The target is uS19, a protein of the small ribosomal subunit, here from an archaeon.

Target sequence: MTNEENLEVEVRKKEQTFRGKTLEELKALDVREFANLLSSNRKRNVLRNFQEHEKFLSLVKKRTKKPIRTHKRDMVILPGLVGLKINIYNGKEFVSTEITFEMLGHKFGEFAVTRTKTKHSKEEKAGKNKKEVKK

The site is a mostly helical surface, and the binder that faces it is a nanobody of 119 residues.

Starting nanobody: EVQLVESGGGLVQPGGSLRLSCAASGFYVLLYNLSWVRQAPGKGLEWIGRIPVWEPITYNPSLKSLVTISRDNSKNTLYLQMNSLRAEDTATYYCARIRGVSAGLGDIWGQGTTVTVSS

Predicted complex (target, then binder):
């Protein structure tokens, strides 16, 4: 009956979680159940906009190979969308975006920024190297 | 008001086919996990299939060859197609809105529609 070890092992998990749930667990939830994991503002967004979510999911589930497009920048990203490419309107054009796990609970518009400064054509300096830490 | 209403039950001869409907009001069927369940006279509940939001429809293995579940989102309606019916398929058939993937935890149930298979 010894369950103590002299060694301390730091375990790093690579599996992504959202509010303690893996993607598989999140996909077992319906839309209302997922909304309950969100902040108050995002929960209200989902629960008050079921009609818009139903329309969008109906389009997604039609199994066509046509591009998935949306103008609804305020729509919350749901678990079943992870892995899909979605074209999000930015006020001028559709921006093709692959939905990742980290995007869950965010709104589409956060990932389709406007390029309103095209006439001034100043170069955006995205020159900071991000420090990538393996594991 | 949140409601599920089954219809399409009736008397059918052995070997026959029948399609049941489950019309939802007060919520969208596409956004919730749903289930078909049946209860034969004097028996307990037997699940038929689950209809999750994000995952494929799953069936009770013992019924899989006899039933097909479908959904018409424009009518907010769930269907159960049953083929090659036998006397033992006589039951009251229910649809339910369920939590997660568990058919036994329905929070909204219909009143049921009765199917009688008799020669």
């Amino acid at each position: 009956m010894t369950n103590e070890e002299n060694l301390e092992v730091e375990v790093r998990k690579k599996e992504q979680t959202f509010r303690g749930k893996t993607l598989e667990e999140l996909k077992a939830l319906d839309v209302r159940e997922f909304a309950n994991l969100l902040s108050s503002n995002r929960k209200r967004n989902v629960l008050r906009n079921f009609q818009e979510h139903e329309k969008f999911l109906s389009l997604v589930k039609k199994r066509t190979k046509k591009p998935i497009r949306t103008h609804k920048r305020d729509m919350v990203i749901l678990p079943g969308l992870v892995g899909l490419k979605i074209n999000i309107y930015n006020g001028k054009e559709f921006v093709s975006t692959e939905i990742t796990f980290e995007m869950l609970g965010h709104k589409f518009g956060e990932f389709a920024v406007t390029r309103t400064k095209t006439k001034h054509s100043k170069e955006e300096k995205a020159g900071k190297n991000k420090k990538e830490v393996k594991k | 008001e949140v409601q599920l209403v089954e219809s399409g039950g009736g008397l059918v001869q052995p070997g026959g086919s029948l399609r049941l409907s489950c019309a939802a009001s007060g919520f969208y069927v596409l956004l919730y996990n749903l289930s078909w369940v049946r209860q034969a006279p004097g028996k307990g509940l037997e699940w038929i299939g689950r209809i999750p939001v994000w995952e494929p429809i799953t069936y009770n293995p013992s019924l899989k060859s006899l039933v097909t579940i479908s959904r018409d989102n424009s009518k907010n309606t769930l269907y159960l197609q049953m083929n090659s019916l036998r006397a033992e398929d006589t039951a009251t058939y229910y649809c339910a809105r369920i939590r997660g993937v568990s058919a036994g935890l329905g929070d909204i149930w219909g009143q049921g529609t009765t199917v009688t298979v008799s020669s």

The site runs from target K27 to E33, along a helix bearing F50, Q51, H53, E54, L57, S58 and K61, and across L78 to L81. Residues are numbered sequentially along each chain, without an antibody numbering scheme. All structures and outcomes here come from computation, and none from experiment. Each step is compared with the baseline, meaning the best design so far.

## Step 1: Y32L

The change Y32L, in CDR1, is predicted to impair binding severely. Binder Y32 rests against target R32, whereas the leucine variant cannot be placed reliably on the target. A flat ring is a good partner for arginine, and a shorter, branched side chain probably cannot replace it. The starting design remains the baseline.

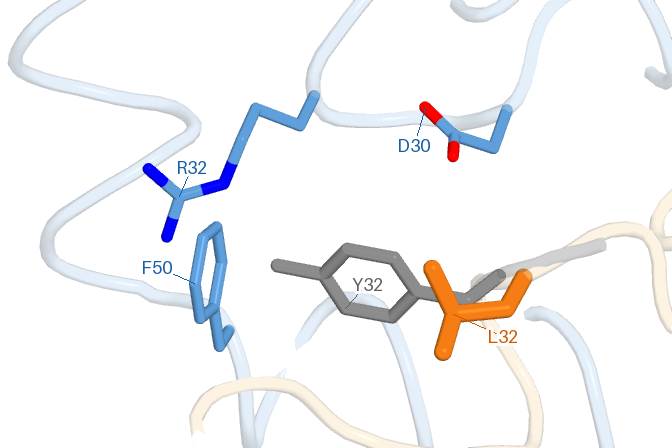
Y32L, with the old side chain in gray, the new one in orange, and target D30, R32 and F50 in blue. Only one of the repeated predictions is pictured each time, with dashes for its possible hydrogen bonds; the description keeps to bonds found in a majority of the models.

## Step 2: I98V

In CDR3, I98V is predicted to improve binding, and it enters the baseline. Either side chain only grazes target D30, and elsewhere binder W54 loses its contact with target P79. These contacts do not explain the gain.

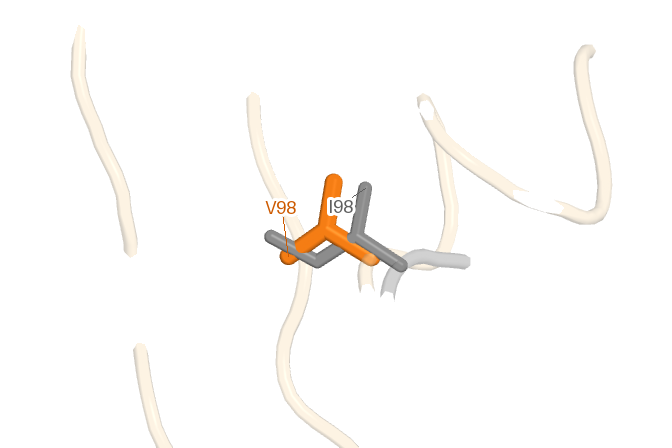
I98V, with no target residue near enough to be drawn.

## Step 3: Y28S/L105G

Together, Y28S/L105G are predicted to impair binding greatly, so neither is kept. Binder Y28, in CDR1, lies against target F50, Q51 and E54, while L105, in CDR3, makes no lasting contact. The variant has no dependable bound structure. Losing the ring is a plausible cause, but glycine could also loosen CDR3.

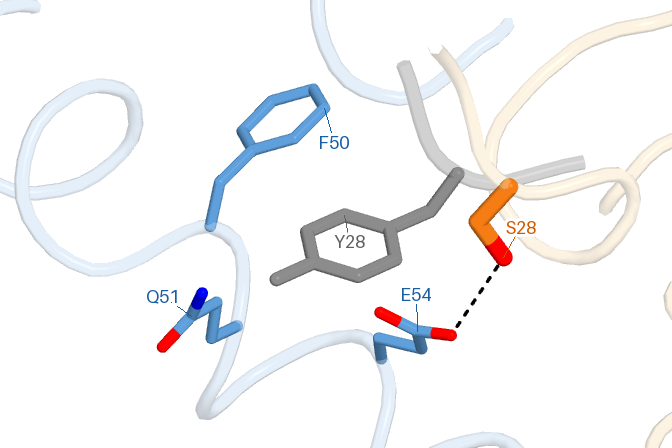
Y28S beside target F50, Q51 and E54.

## Step 4: V98I/G100N

With V98I/G100N, predicted binding is badly impaired, and the baseline stands. Binder V98 only brushes target D30, but G100 hydrogen-bonds through its backbone to target E33. No clear docking emerges after the changes. Glycine may permit a backbone shape that asparagine disfavors, although the pair also undoes step 2, so the loss cannot be assigned to G100N alone.

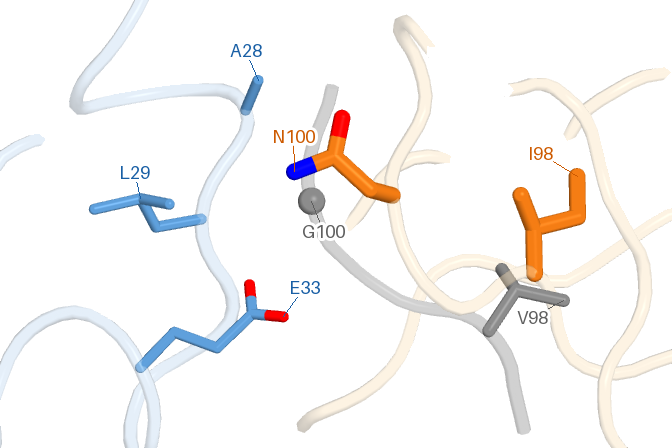
V98I/G100N with target A28, L29 and E33.

## Step 5: R99Y/A103R

The CDR3 pair R99Y/A103R is predicted to improve binding, and both changes carry forward. Binder R99 lightly touches target E33, and Y99 lightly touches both R32 and E33. Position 103 has no steady partner before or after. The salt bridge from binder D107 to target R32, also seen in the starting design, is regained. Removing a positive charge near target R32 may help, but neither change is tested alone.

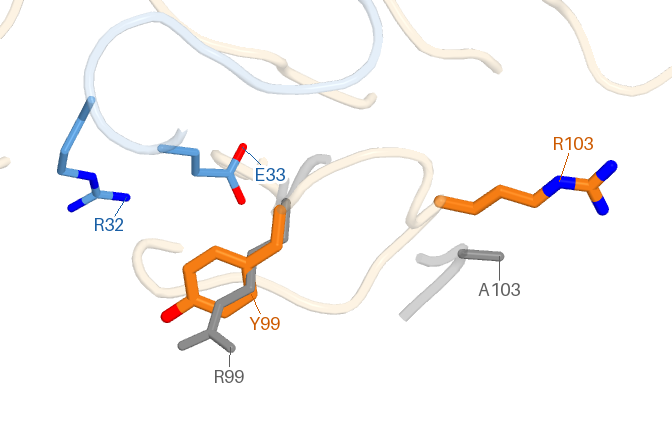
R99Y/A103R with target R32 and E33.

## Step 6: E55I

E55I, in CDR2, leaves predicted binding essentially unchanged, and the baseline keeps its glutamate. Both side chains lie against target K27. This suggests that the contact depends more on packing along the lysine than on attraction between opposite charges.

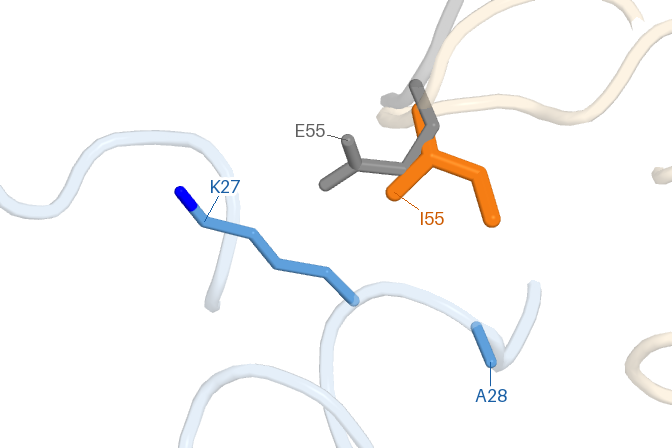
E55I near target K27 and A28.

## Step 7: Y32L/D107S

A large impairment of binding is predicted for Y32L/D107S, which is set aside. In the baseline, binder Y32 contacts target D30 and R32, and binder D107 forms a salt bridge with that same arginine. The variant finds no reliable position. It alters both the ring and the charge facing R32, but since Y32L is already damaging in step 1, the cost of D107S remains unknown.

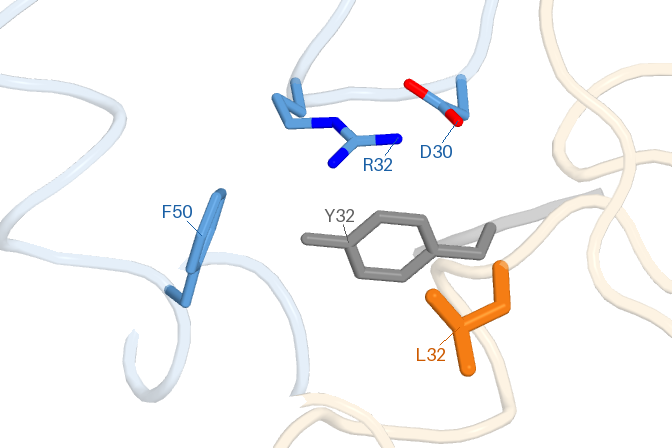
Y32L laid onto the earlier design's pose, with target D30, R32 and F50.

## Step 8: Y28S

On its own, Y28S is predicted to impair binding sharply, so tyrosine stays. The ring spans target F50, Q51 and E54, whereas serine reaches only E54, to which it hydrogen-bonds. Binder R50 also gains a hydrogen bond to the backbone of target A28. The new bonds apparently do not repay the lost packing, perhaps because exposed polar groups already bond well to water.

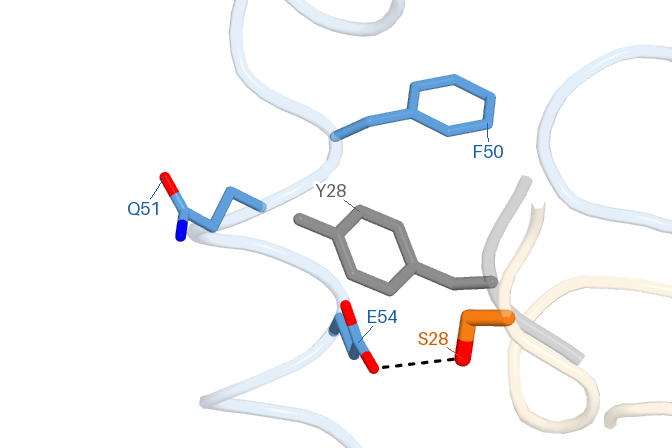
Y28S facing target F50, Q51 and E54.

## Step 9: Y32F/Y99F

Y32F/Y99F removes a hydroxyl from each ring and is predicted to improve binding, giving a new baseline. Binder F32 keeps the contacts with target D30 and R32 and adds one with target F50. Binder F99, like the tyrosine before it, only skims target R32 and E33. The added contact between nonpolar rings is a reasonable explanation, although this step does not separate the two changes.

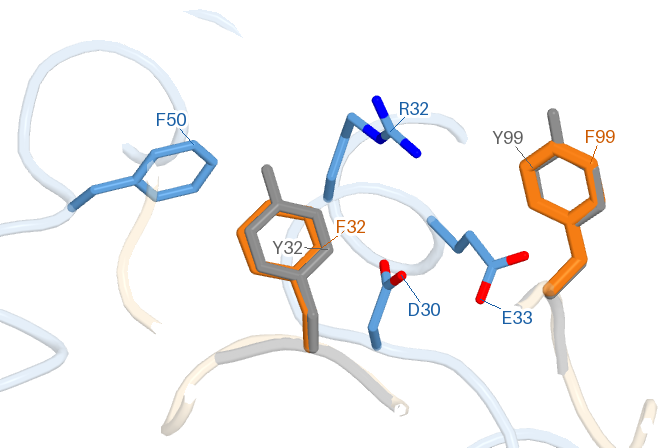
Y32F/Y99F among target D30, R32, E33 and F50.

## Step 10: F99I

The prediction for F99I is impaired binding, and phenylalanine is retained. Isoleucine still grazes target E33 but no longer reaches R32, while binder N33 picks up a contact with target D30. A ring may suit the neighborhood of the arginine better, though such light contacts are thin evidence.

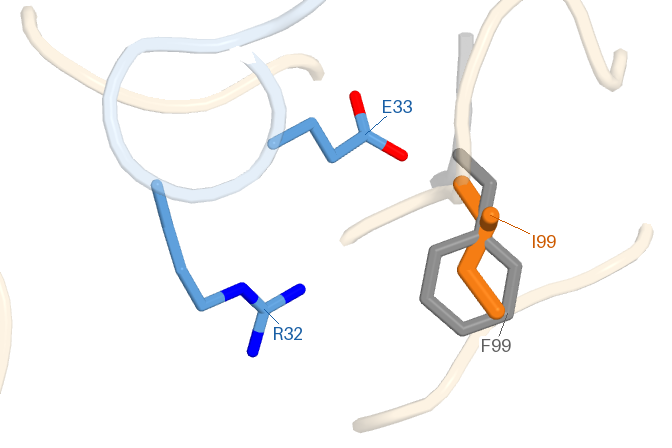
F99I next to target R32 and E33.

## Step 11: Y28S/V53A

Y28S/V53A is predicted to impair binding heavily and is dropped. In the baseline, binder Y28 covers target F50, Q51 and E54. Binder V53, in CDR2, sits against target D30 and hydrogen-bonds through its backbone to K61. With both side chains shortened, no trustworthy complex is obtained, possibly because two loops lose packing at once.

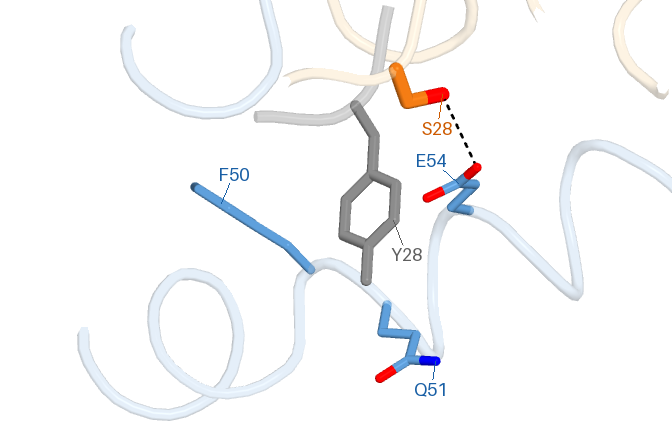
Y28S shown with target F50, Q51 and E54.

## Step 12: Y28S/F99Y

Predicted binding is impaired by Y28S/F99Y, leaving the baseline as it is. Binder S28 hydrogen-bonds to target E54 but gives up F50 and Q51, and binder L30 loses contact with target L57. Position 99 keeps its faint contacts with target R32 and E33. The visible losses lie in CDR1, but a cost from F99Y cannot be excluded.

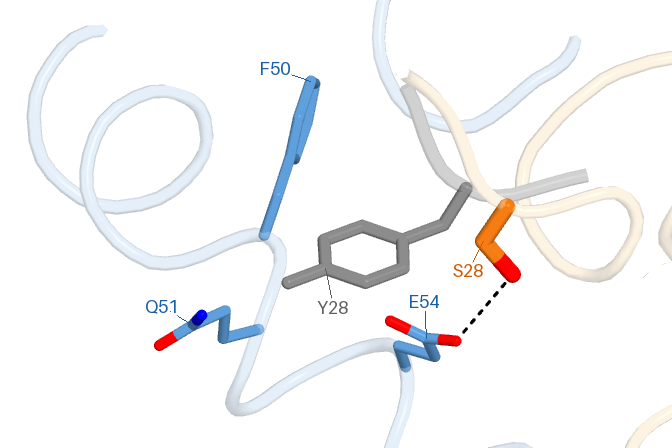
Y28S alongside target F50, Q51 and E54.

## Step 13: Y28R/R50K

For Y28R/R50K, the predicted impairment of binding is large, and neither change is adopted. Binder R50, in CDR2, has only a marginal contact with target A28, while binder Y28 lies across target F50, Q51 and E54. The variant's placement is uncertain. Arginine could in principle pair with E54, yet it may be a poor substitute for the ring. R50K may also contribute to the loss.

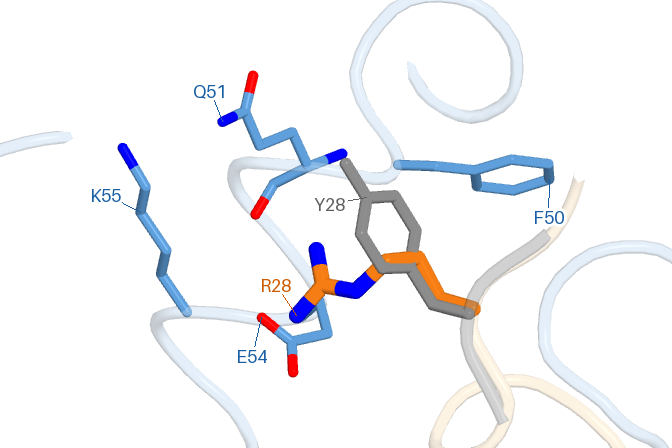
Y28R laid onto the earlier design's pose, with target F50, Q51, E54 and K55.

## Step 14: Y28S

Made alone on the baseline that now carries F32 and F99, Y28S is predicted to impair binding and is not kept. Serine again trades contact with target F50 and Q51 for a hydrogen bond to E54. Binder L30 also loses target E54 and L57, suggesting that the tyrosine helps seat its neighbor. The penalty is smaller than in step 8, so the cost of a change can depend on the surrounding sequence.

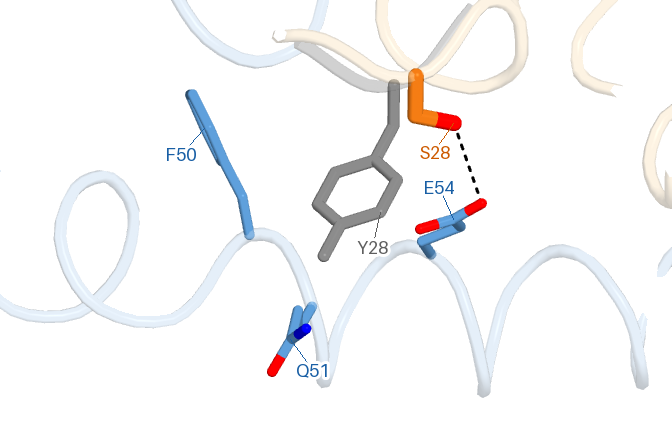
Y28S in close-up with target F50, Q51 and E54.

## Step 15: L31K

L31K, in CDR1, is predicted to impair binding drastically, and leucine remains. Binder L31 nestles among target V31, F50, H53 and E54, and its backbone hydrogen-bonds to that of V31. The lysine variant yields no credible bound arrangement. Burying a charge in this partly nonpolar spot probably costs more than nearby E54 can offset.

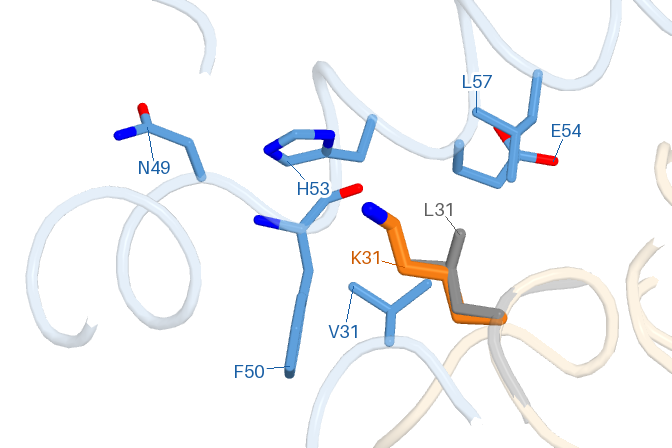
L31K laid onto the earlier design's pose, with target V31, F50, H53, E54 and L57.

## What the target wants

The best design of the series carries Y32F/I98V/R99F/A103R relative to the start, and its predicted binding is greatly improved.

Final nanobody: EVQLVESGGGLVQPGGSLRLSCAASGFYVLLFNLSWVRQAPGKGLEWIGRIPVWEPITYNPSLKSLVTISRDNSKNTLYLQMNSLRAEDTATYYCARVFGVSRGLGDIWGQGTTVTVSS

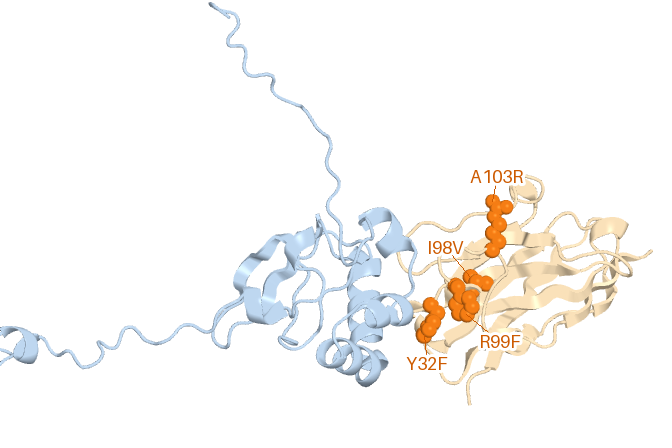
The whole final complex, with the target in pale blue, the binder in pale orange, and side chains that differ from the start as orange spheres.

The predictions favor large aromatic and nonpolar side chains in CDR1, gathered around target F50. That means tyrosine at binder position 28, leucine at 31 and a ring at 32, which is phenylalanine in the best design. Binder L30 extends the packing along the helix, N33 bonds to the backbone of target A28, and W54 contacts target K27, L57, L78, G80 and L81, although none of these three binder positions is varied.

In CDR3, the favored combination has valine at 98, a ring at 99 and arginine at 103, the last never tested alone. It retains G100 beside target E33 and D107 paired with target R32, both changed only in pairs. Binder position 55 accepts either glutamate or isoleucine.

The predictions argue most clearly against serine at 28, lysine at 31, leucine at 32 and isoleucine at 99. On this surface, they favor keeping broad packing over exchanging it for a hydrogen bond or a charge.